Biochemist: What surface does this binder cover? The target is a putative pre-16S rRNA nuclease from Actinomycetes, and the binder is a 77-residue minibinder.

Target sequence: MTRGPDKPGEDDPGPGRRIGVDVGSVRVGVAMSDPSPMLASPLQTLRRSARDDSDVAQLAELVAEHDVVEVVVGLPRTLADRHGSAAEDAVRYAGLVRHRIAPVPVRMADERLSTVSASRMLSSRGMSAREQRAVVDQAAAVEILQGWLDARSARIDRSGTGGAASEPAGSSEE

Starting design: SERARKVRTFLETYFAMVRHLPRLFRFGIDAREARLRQYRKIRRRVERYLRVQGLDTPAIRAVLERQMAELEAVARQ

The two are predicted to dock like this:
Amino acid sequence: MTRGPDKPGEDDPGPGRRIGVDVGSVRVGVAMSDPSPMLASPLQTLRRSARDDSDVAQLAELVAEHDVVEVVVGLPRTLADRHGSAAEDAVRYAGLVRHRIAPVPVRMADERLSTVSASRMLSSRGMSAREQRAVVDQAAAVEILQGWLDARSARIDRSGTGGAASEPAGSSEE
Amino acid sequence: SERARKVRTFLETYFAMVRHLPRLFRFGIDAREARLRQYRKIRRRVERYLRVQGLDTPAIRAVLERQMAELEAVARQ
């Protein structure tokens, strides 16, 4: 079932880079993690193309190029959206991606893991700086992915042996 | 070294993004403590990352401290 949010860390593919995706009506924000994975950072903004799904193809290329092991798509909250149209759109987009990149899993991330709803409200633009515009377009994807990674870490810690990953270093880890 | 320079550049880019997030995620009047908690969470996250990378060195730590000071200065305004 892909309609509701997935649980970070459940059926986890192990270490490896993740991609986070914020599905907008015009643009798709893409973030990527380090291989550990621990930090989400901006990667790219794709122009959405319902006509030929070229953005889905571009995303699939990023998955292959970076050996991504899991893609995380934001699931908008439906409390303020009486028809759930944003959530339905995100689920449909995730389905297109899932088809294209199988068997790499695609997850739906609950927006409560982050503050991405506020980001969408504020992502009207300024044209003051190109770098700032690119970062703004990708900020929601970063928040989605970072929230997923934080929750994944917490879940793995609860189910792991002896509190932290079994790194034999005598110092702090995780 | 070359790895250290790449991580330095990454941190600068990462913190440029982090500085824009508070402007995108408006916190109410009571949000000052929430912002400061968020900044401490970011610090811990980056410190953990640096330890895993084997790059928690004085030079990289100086970059982290400068970036955190900039965030904290904005939060105090």

Structural biologist: It covers a largely hydrophobic surface with some polar and acidic residues. All structures here, and all verdicts on binding, are computed rather than measured. From binder helix 1, F10 and Y14 rest on target L39, M17 on target P42, and L24 on target L122 and A139. From helix 2, R48 and V52 meet target M38, and Y49 meets target D34 and L39. Binder R45 lies against target L39 and Q146 and forms a salt bridge with target D150.

Biochemist: Every replacement is in the binder, and the starting design is our running best. My first claim is that Y14→N + Y49→F + R51→A binds about equally well. True or false?

Structural biologist: False; it is predicted to bind worse. Y14 and Y49 both cover target L39 beforehand, while R51 in helix 2 has no steady partner. The variant cannot be placed reliably. Losing the ring at 14 or the hydroxyl at 49 could matter, but the three replacements cannot be separated.

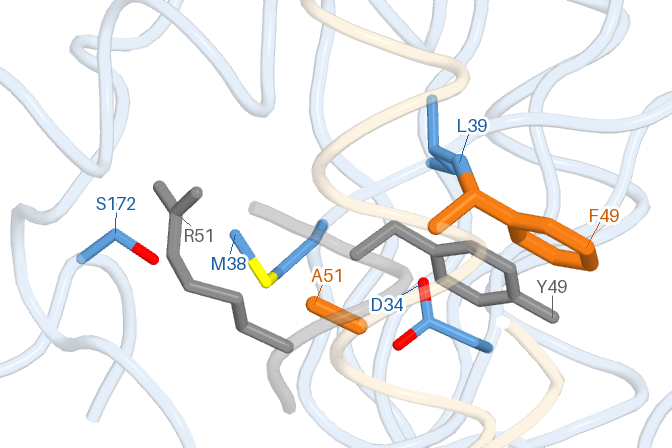
Y49→F and R51→A are shown with target D34, M38, L39 and S172, with old side chains gray, new ones orange and target residues blue. Dashes in these pictures mark polar contacts in a single prediction; only those that persist from model to model count as bonds in the text.

Biochemist: After F10→L + F25→L + R45→Q, how well does this binder bind?

Structural biologist: Probably less well, with no dependable pose predicted. F10 sits on target L39, loop residue F25 grazes target L122 and E143, and R45 pairs with target D150. Leucines offer less surface and glutamine has no charge, so any of the three may contribute.

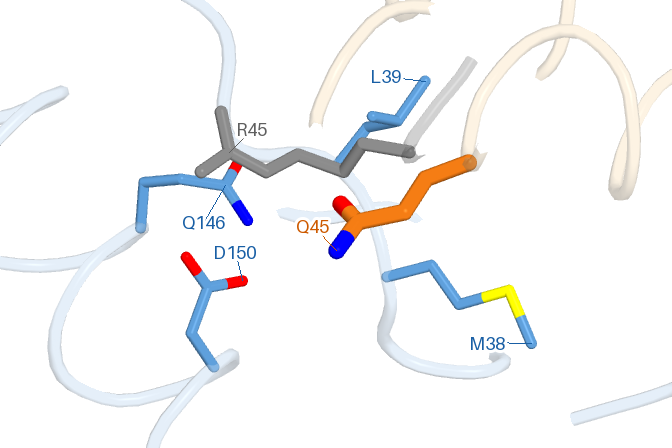
R45→Q is overlaid on the earlier pose, with target M38, L39, Q146 and D150.

Biochemist: Does R45→E alone bind less well than the running best?

Structural biologist: Yes, less well in the prediction, so the starting design stays. No clear binding arrangement emerges. Glutamate would put a negative charge where arginine pairs with target D150, plausibly turning attraction into repulsion.

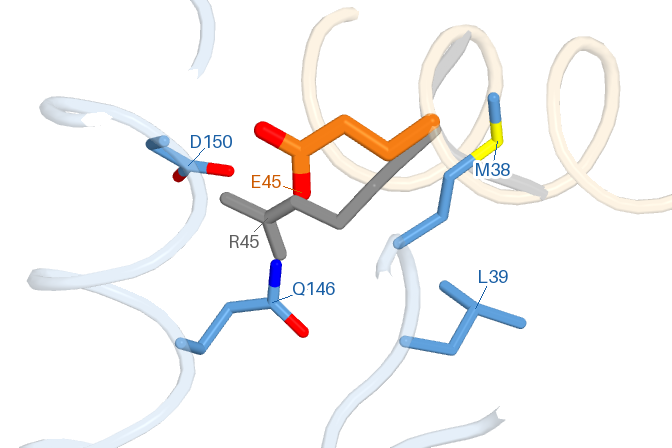
R45→E is overlaid on the earlier pose, with target M38, L39, Q146 and D150.

Biochemist: Should I expect T13→I + M17→S + R23→F to leave binding intact, or change it?

Structural biologist: Expect a large change for the better; this becomes the running best. All three are in helix 1. Position 13 has no steady contact either way, S17 keeps methionine's contact with target P42, and F23 loses arginine's faint touch on target L122. The binder shifts, and its R45 leaves target L39. A smaller residue at 17 might let the helix settle differently, but no single replacement can take the credit.

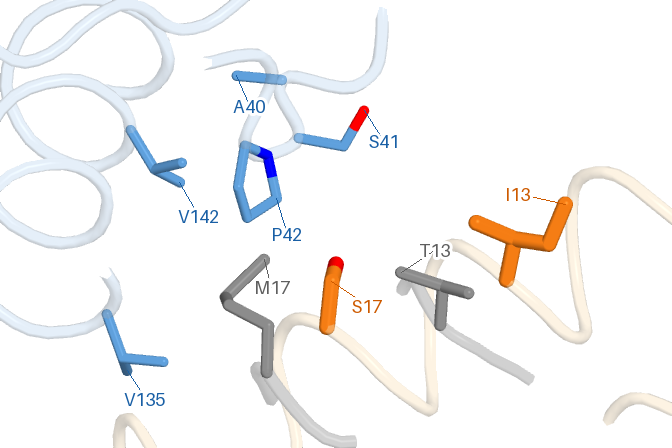
M17→S and T13→I are shown with target A40, S41, P42, V135 and V142.

Biochemist: Claim: adding I29→G leaves binding about equal to the running best. True or false?

Structural biologist: False; predicted binding is far better, and G29 is carried forward with I13, S17 and F23. This loop position has no steady target contact before or after, so its contacts don't explain the gain. The pose shifts again, perhaps because glycine allows backbone angles that isoleucine resists. In this design, the nearby F25 lies against target V116, A139 and E143, and binder F27 also meets target V116.

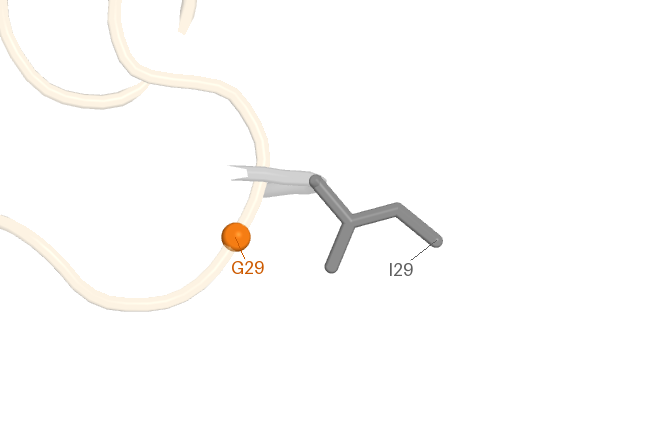
I29→G is shown, with no target residue close enough to draw.

Biochemist: After H20→M + A31→P + V52→R, how well does it bind?

Structural biologist: About as well as before, by prediction, so the running best stands. Position 20 in helix 1 and position 31 in helix 2 have no lasting target contact in either design. The pose moves, but R52 meets target M38 as valine does, perhaps through the hydrocarbon part of its side chain.

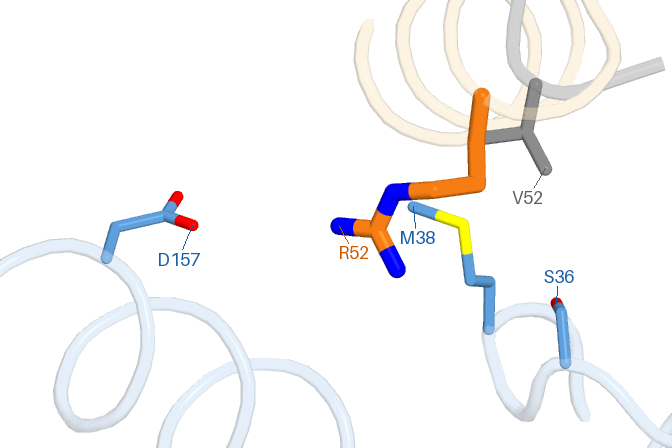
V52→R is shown with target S36, M38 and D157.

Biochemist: Does H20→M by itself bind less well than the running best?

Structural biologist: Yes, far less well in the model. Neither side chain holds the target steadily, yet contacts change elsewhere. Binder L21 loses target V142, and binder V46 loses target L39. Meanwhile binder Y14 gains target A40, binder R45 regains target L39, and binder Q53 hydrogen-bonds to target S36. The effect seems indirect, and the companion replacements in the previous step apparently offset it.

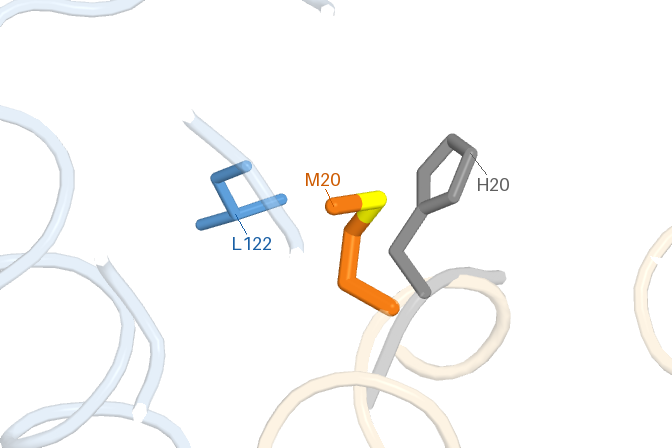
H20→M is shown with target L122.

Biochemist: Should I expect F25→W + F27→I + V46→M to preserve binding, or change it?

Structural biologist: Expect it to become much worse. W25 loses phenylalanine's contacts with target V116, A139 and E143, and position 27 trades target V116 for L122. In helix 2, M46 still meets target L39. The binder shifts and gains some contacts, but its Y14, S17 and L21 lose target L39, P42 and A139, respectively. The loop may need a particular shape as well as hydrophobicity.

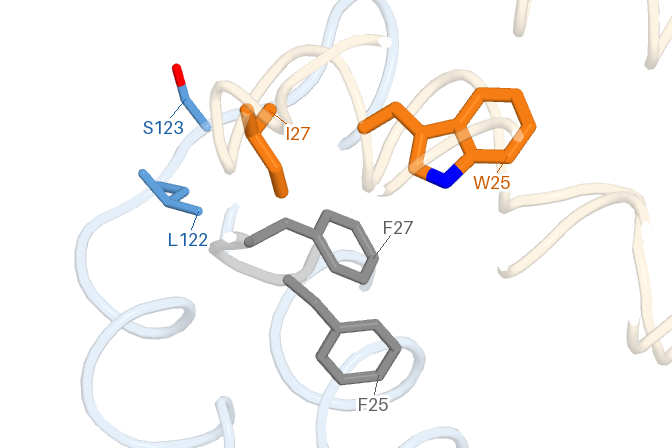
F27→I and F25→W are shown with target L122 and S123, with the old binder overlaid on the new pose.

Biochemist: Claim: F25→E + Q38→I + R45→M and the running best bind about equally. True or false?

Structural biologist: False; the variant is predicted to bind far worse, and its placement is uncertain. Binder Q38, in helix 2, only brushes target T115 beforehand. The others are likelier causes: E25 would bring negative charge toward target E143, and M45 cannot form a salt bridge with target D150.

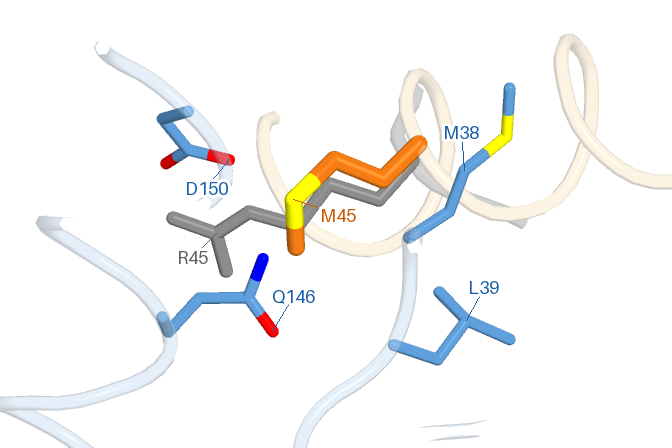
R45→M is overlaid on the earlier pose, with target M38, L39, Q146 and D150.

Biochemist: How well does it bind after R5→E + Y14→L + R48→Y?

Structural biologist: Probably far less well, and the prediction settles on no reliable pose. In the running best, R5 in helix 1 has no steady partner, Y14 covers target L39, and R48 lies against target M38. Reshaping both contacts may spoil the fit around that target loop, though the binder also loses positive charge.

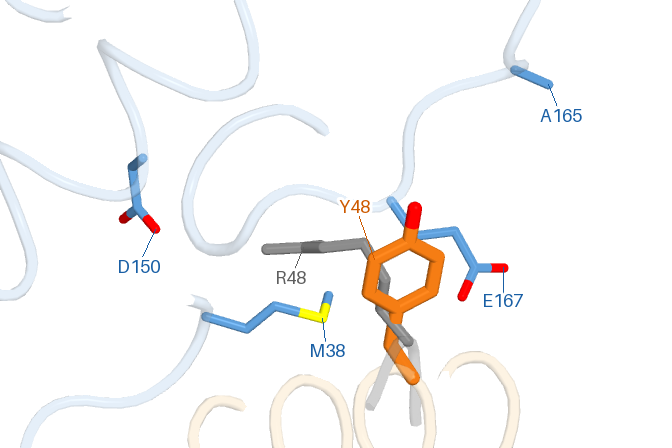
R48→Y is shown with target M38, D150, A165 and E167.

Biochemist: Does Y14→D + L24→Y + Q77→N bind less well than the running best?

Structural biologist: Yes, computed binding is much weaker, with no trustworthy pose. Aspartate would put a charge beside hydrophobic target L39, and tyrosine may be too bulky where binder L24 now meets target V135 and V136. The terminal Q77 only skims target R125. The individual effects remain unresolved.

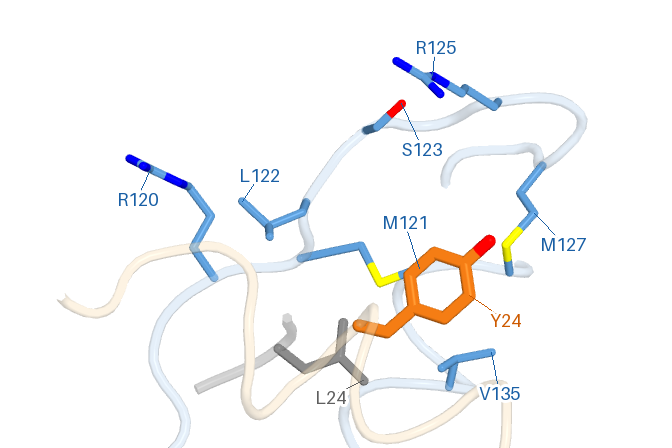
L24→Y is overlaid on the earlier pose, with target residues including M121, L122, R125 and V135.

Biochemist: Should I expect R26→N to leave binding intact, or change it?

Structural biologist: Expect it to stay intact, and the running best keeps R26. That loop arginine rests on target S119, whereas N26 makes a backbone hydrogen bond with target S117. One contact may compensate for the other.

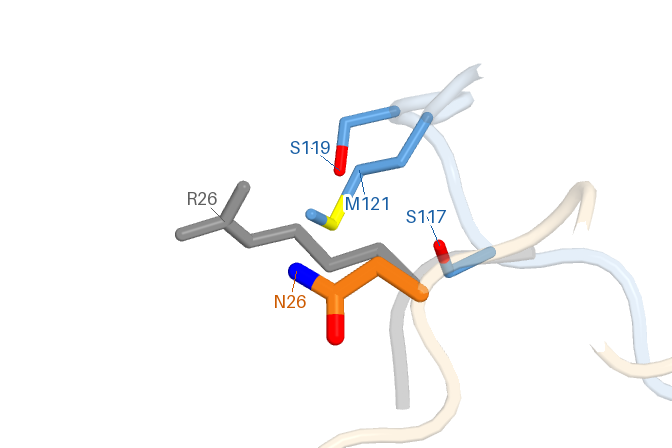
R26→N is shown with target S117, S119 and M121.

Biochemist: Claim: L21→R + F25→L + R48→K binds about as well as the running best. True or false?

Structural biologist: False; modelled binding is far worse. In helix 1, L21 touches target A139 and V142, while R21 keeps only the former. L25 gives up phenylalanine's packing and merely grazes target A118, S119 and L122. K48 retains target M38 as the pose shifts. A charge on a nonpolar patch and the missing ring are both plausible costs.

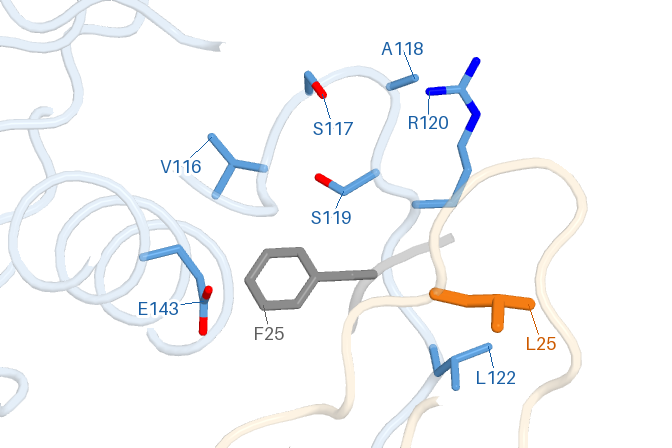
F25→L is shown with target residues including V116, A118, S119, L122 and E143.

Biochemist: After H20→Q + F27→H + Q53→L, how well does it bind?

Structural biologist: Much less well, the prediction suggests, and it cannot be positioned with confidence. Of the original residues, only F27 has a steady partner, target V116, which the more polar histidine may suit poorly. Q53 in helix 2 has none, but neither does H20, and replacing that alone already weakens predicted binding.

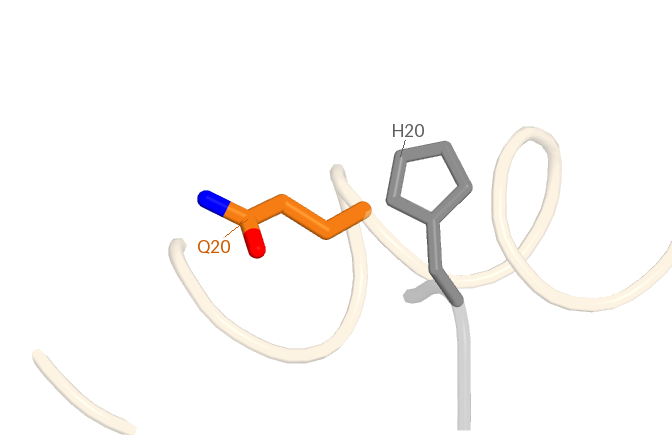
H20→Q is overlaid on the earlier pose, with no target residue close enough to draw.

Biochemist: Does R8→S bind less well than the running best?

Structural biologist: No, it is predicted to bind about as well, though it is not carried forward. Neither residue at this helix 1 position engages the target steadily, which fits the result.

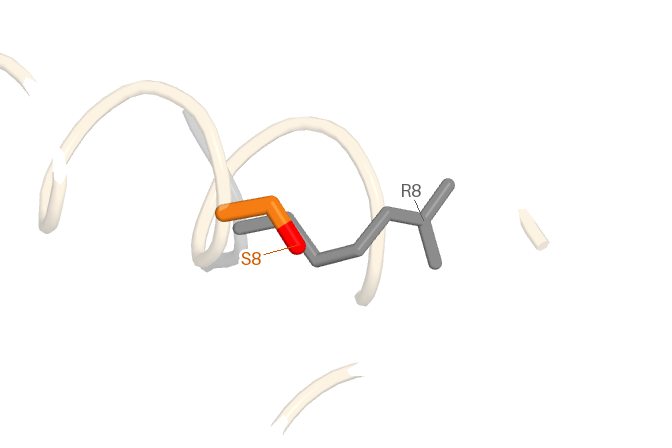
R8→S is shown, with no target residue close enough to draw.

Biochemist: Should I expect S17→W + K41→Q + R45→N to preserve binding, or change it?

Structural biologist: Expect a large change for the worse, with no convincing pose. Tryptophan may crowd the spot where S17 meets target P42. In helix 2, the step also replaces K41, which hydrogen-bonds to target T115, and removes the charge that pairs with target D150. Any of these could contribute.

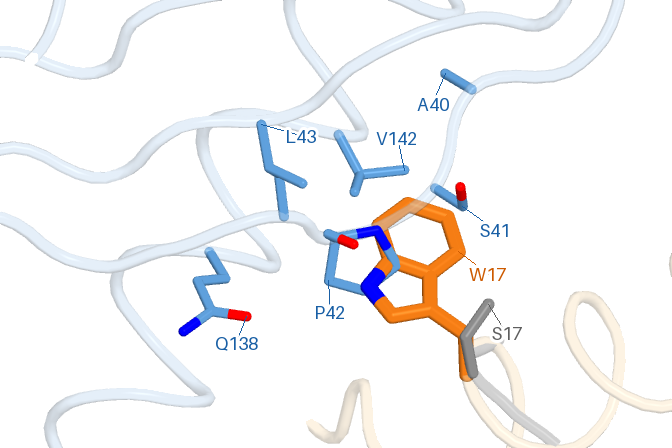
S17→W is overlaid on the earlier pose, with target residues including A40, S41, P42 and V142.

Biochemist: Claim: F25→M + Q38→R + Y49→A and the running best bind about equally. True or false?

Structural biologist: False; expected binding is far worse. M25 keeps target E143 but loses target V116 and A139, and binder R38 lacks glutamine's light touch on target T115. A49 keeps target M38 and L39 but loses target D34. In the shifted pose, binder L24, R45 and Q53 gain target L122, L39 and D34, respectively, apparently too little to offset losing two aromatic rings.

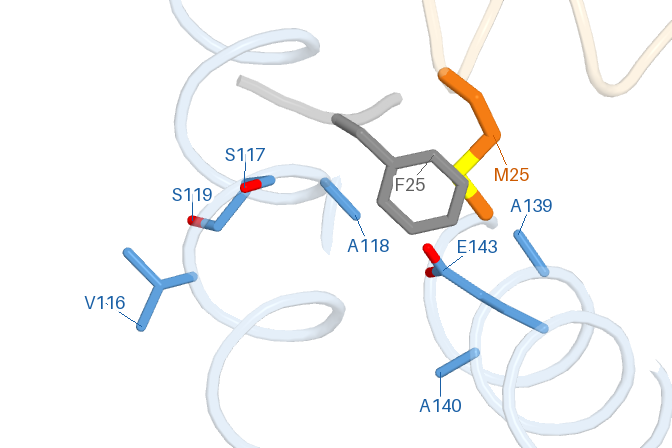
F25→M is shown with target residues including V116, A139 and E143.

Biochemist: After A62→R, how well does it bind?

Structural biologist: Probably about as well, according to the prediction, so the running best is unchanged. This helix 3 position has no steady target contact with either side chain, which may be why a large charged residue is tolerated.

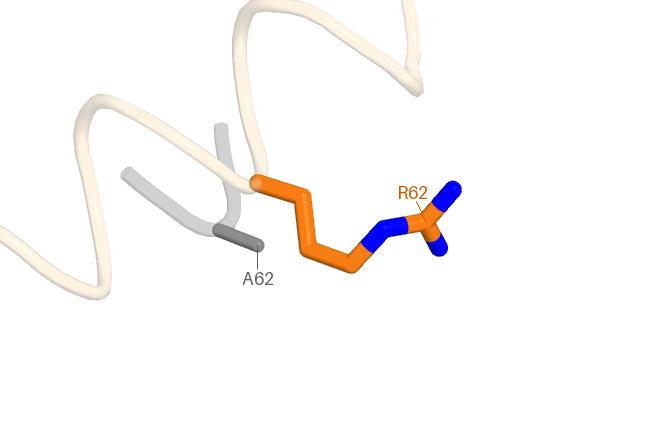
A62→R is shown, with no target residue close enough to draw.

Biochemist: Which design is best overall?

Structural biologist: The one carrying T13→I + M17→S + R23→F + I29→G. It is predicted to bind far better than the start, with a confidently modelled interface.

Its sequence is: SERARKVRTFLEIYFASVRHLPFLFRFGGDAREARLRQYRKIRRRVERYLRVQGLDTPAIRAVLERQMAELEAVARQ

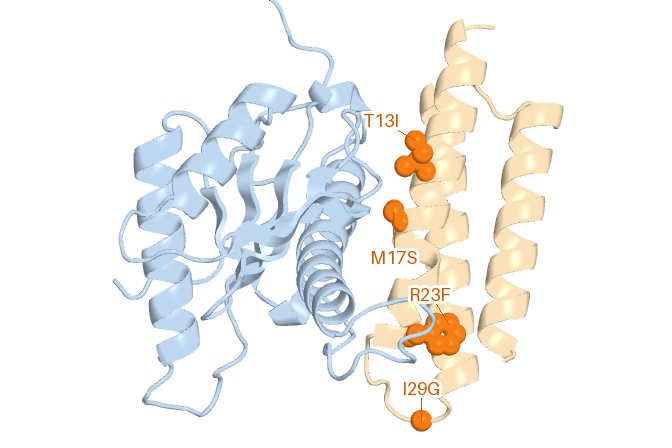
The whole final complex is shown with the target pale blue, the binder pale orange and side chains that differ from the start as orange spheres.

Biochemist: So what does this target want from a binder?

Structural biologist: The predictions favor covering two hydrophobic patches. Around target M38 and L39, the binder uses aromatic F10, Y14 and Y49, supported by V46, V52 and the long R48 side chain. Across target V116, V135, V136, A139 and V142, it uses leucines at 21 and 24 and phenylalanines at 25 and 27. Polar partners complete the fit: a positive residue at 45 for target D150 and a hydrogen-bond donor at 41 for target T115.

They also favor glycine at binder position 29 and histidine at 20, although neither holds the target directly. Small S17 against target P42 is supported only in combination with I13 and F23. Binder positions 8, 26 and 62 tolerate the replacements tried.

The predictions argue against a negative charge at 45 and against methionine at 20 on its own. More tentatively, since those replacements come in groups, they disfavor charges on the hydrophobic patches, a bulky ring at 17, and exchanging the aromatic residues at 14, 25, 27 and 49.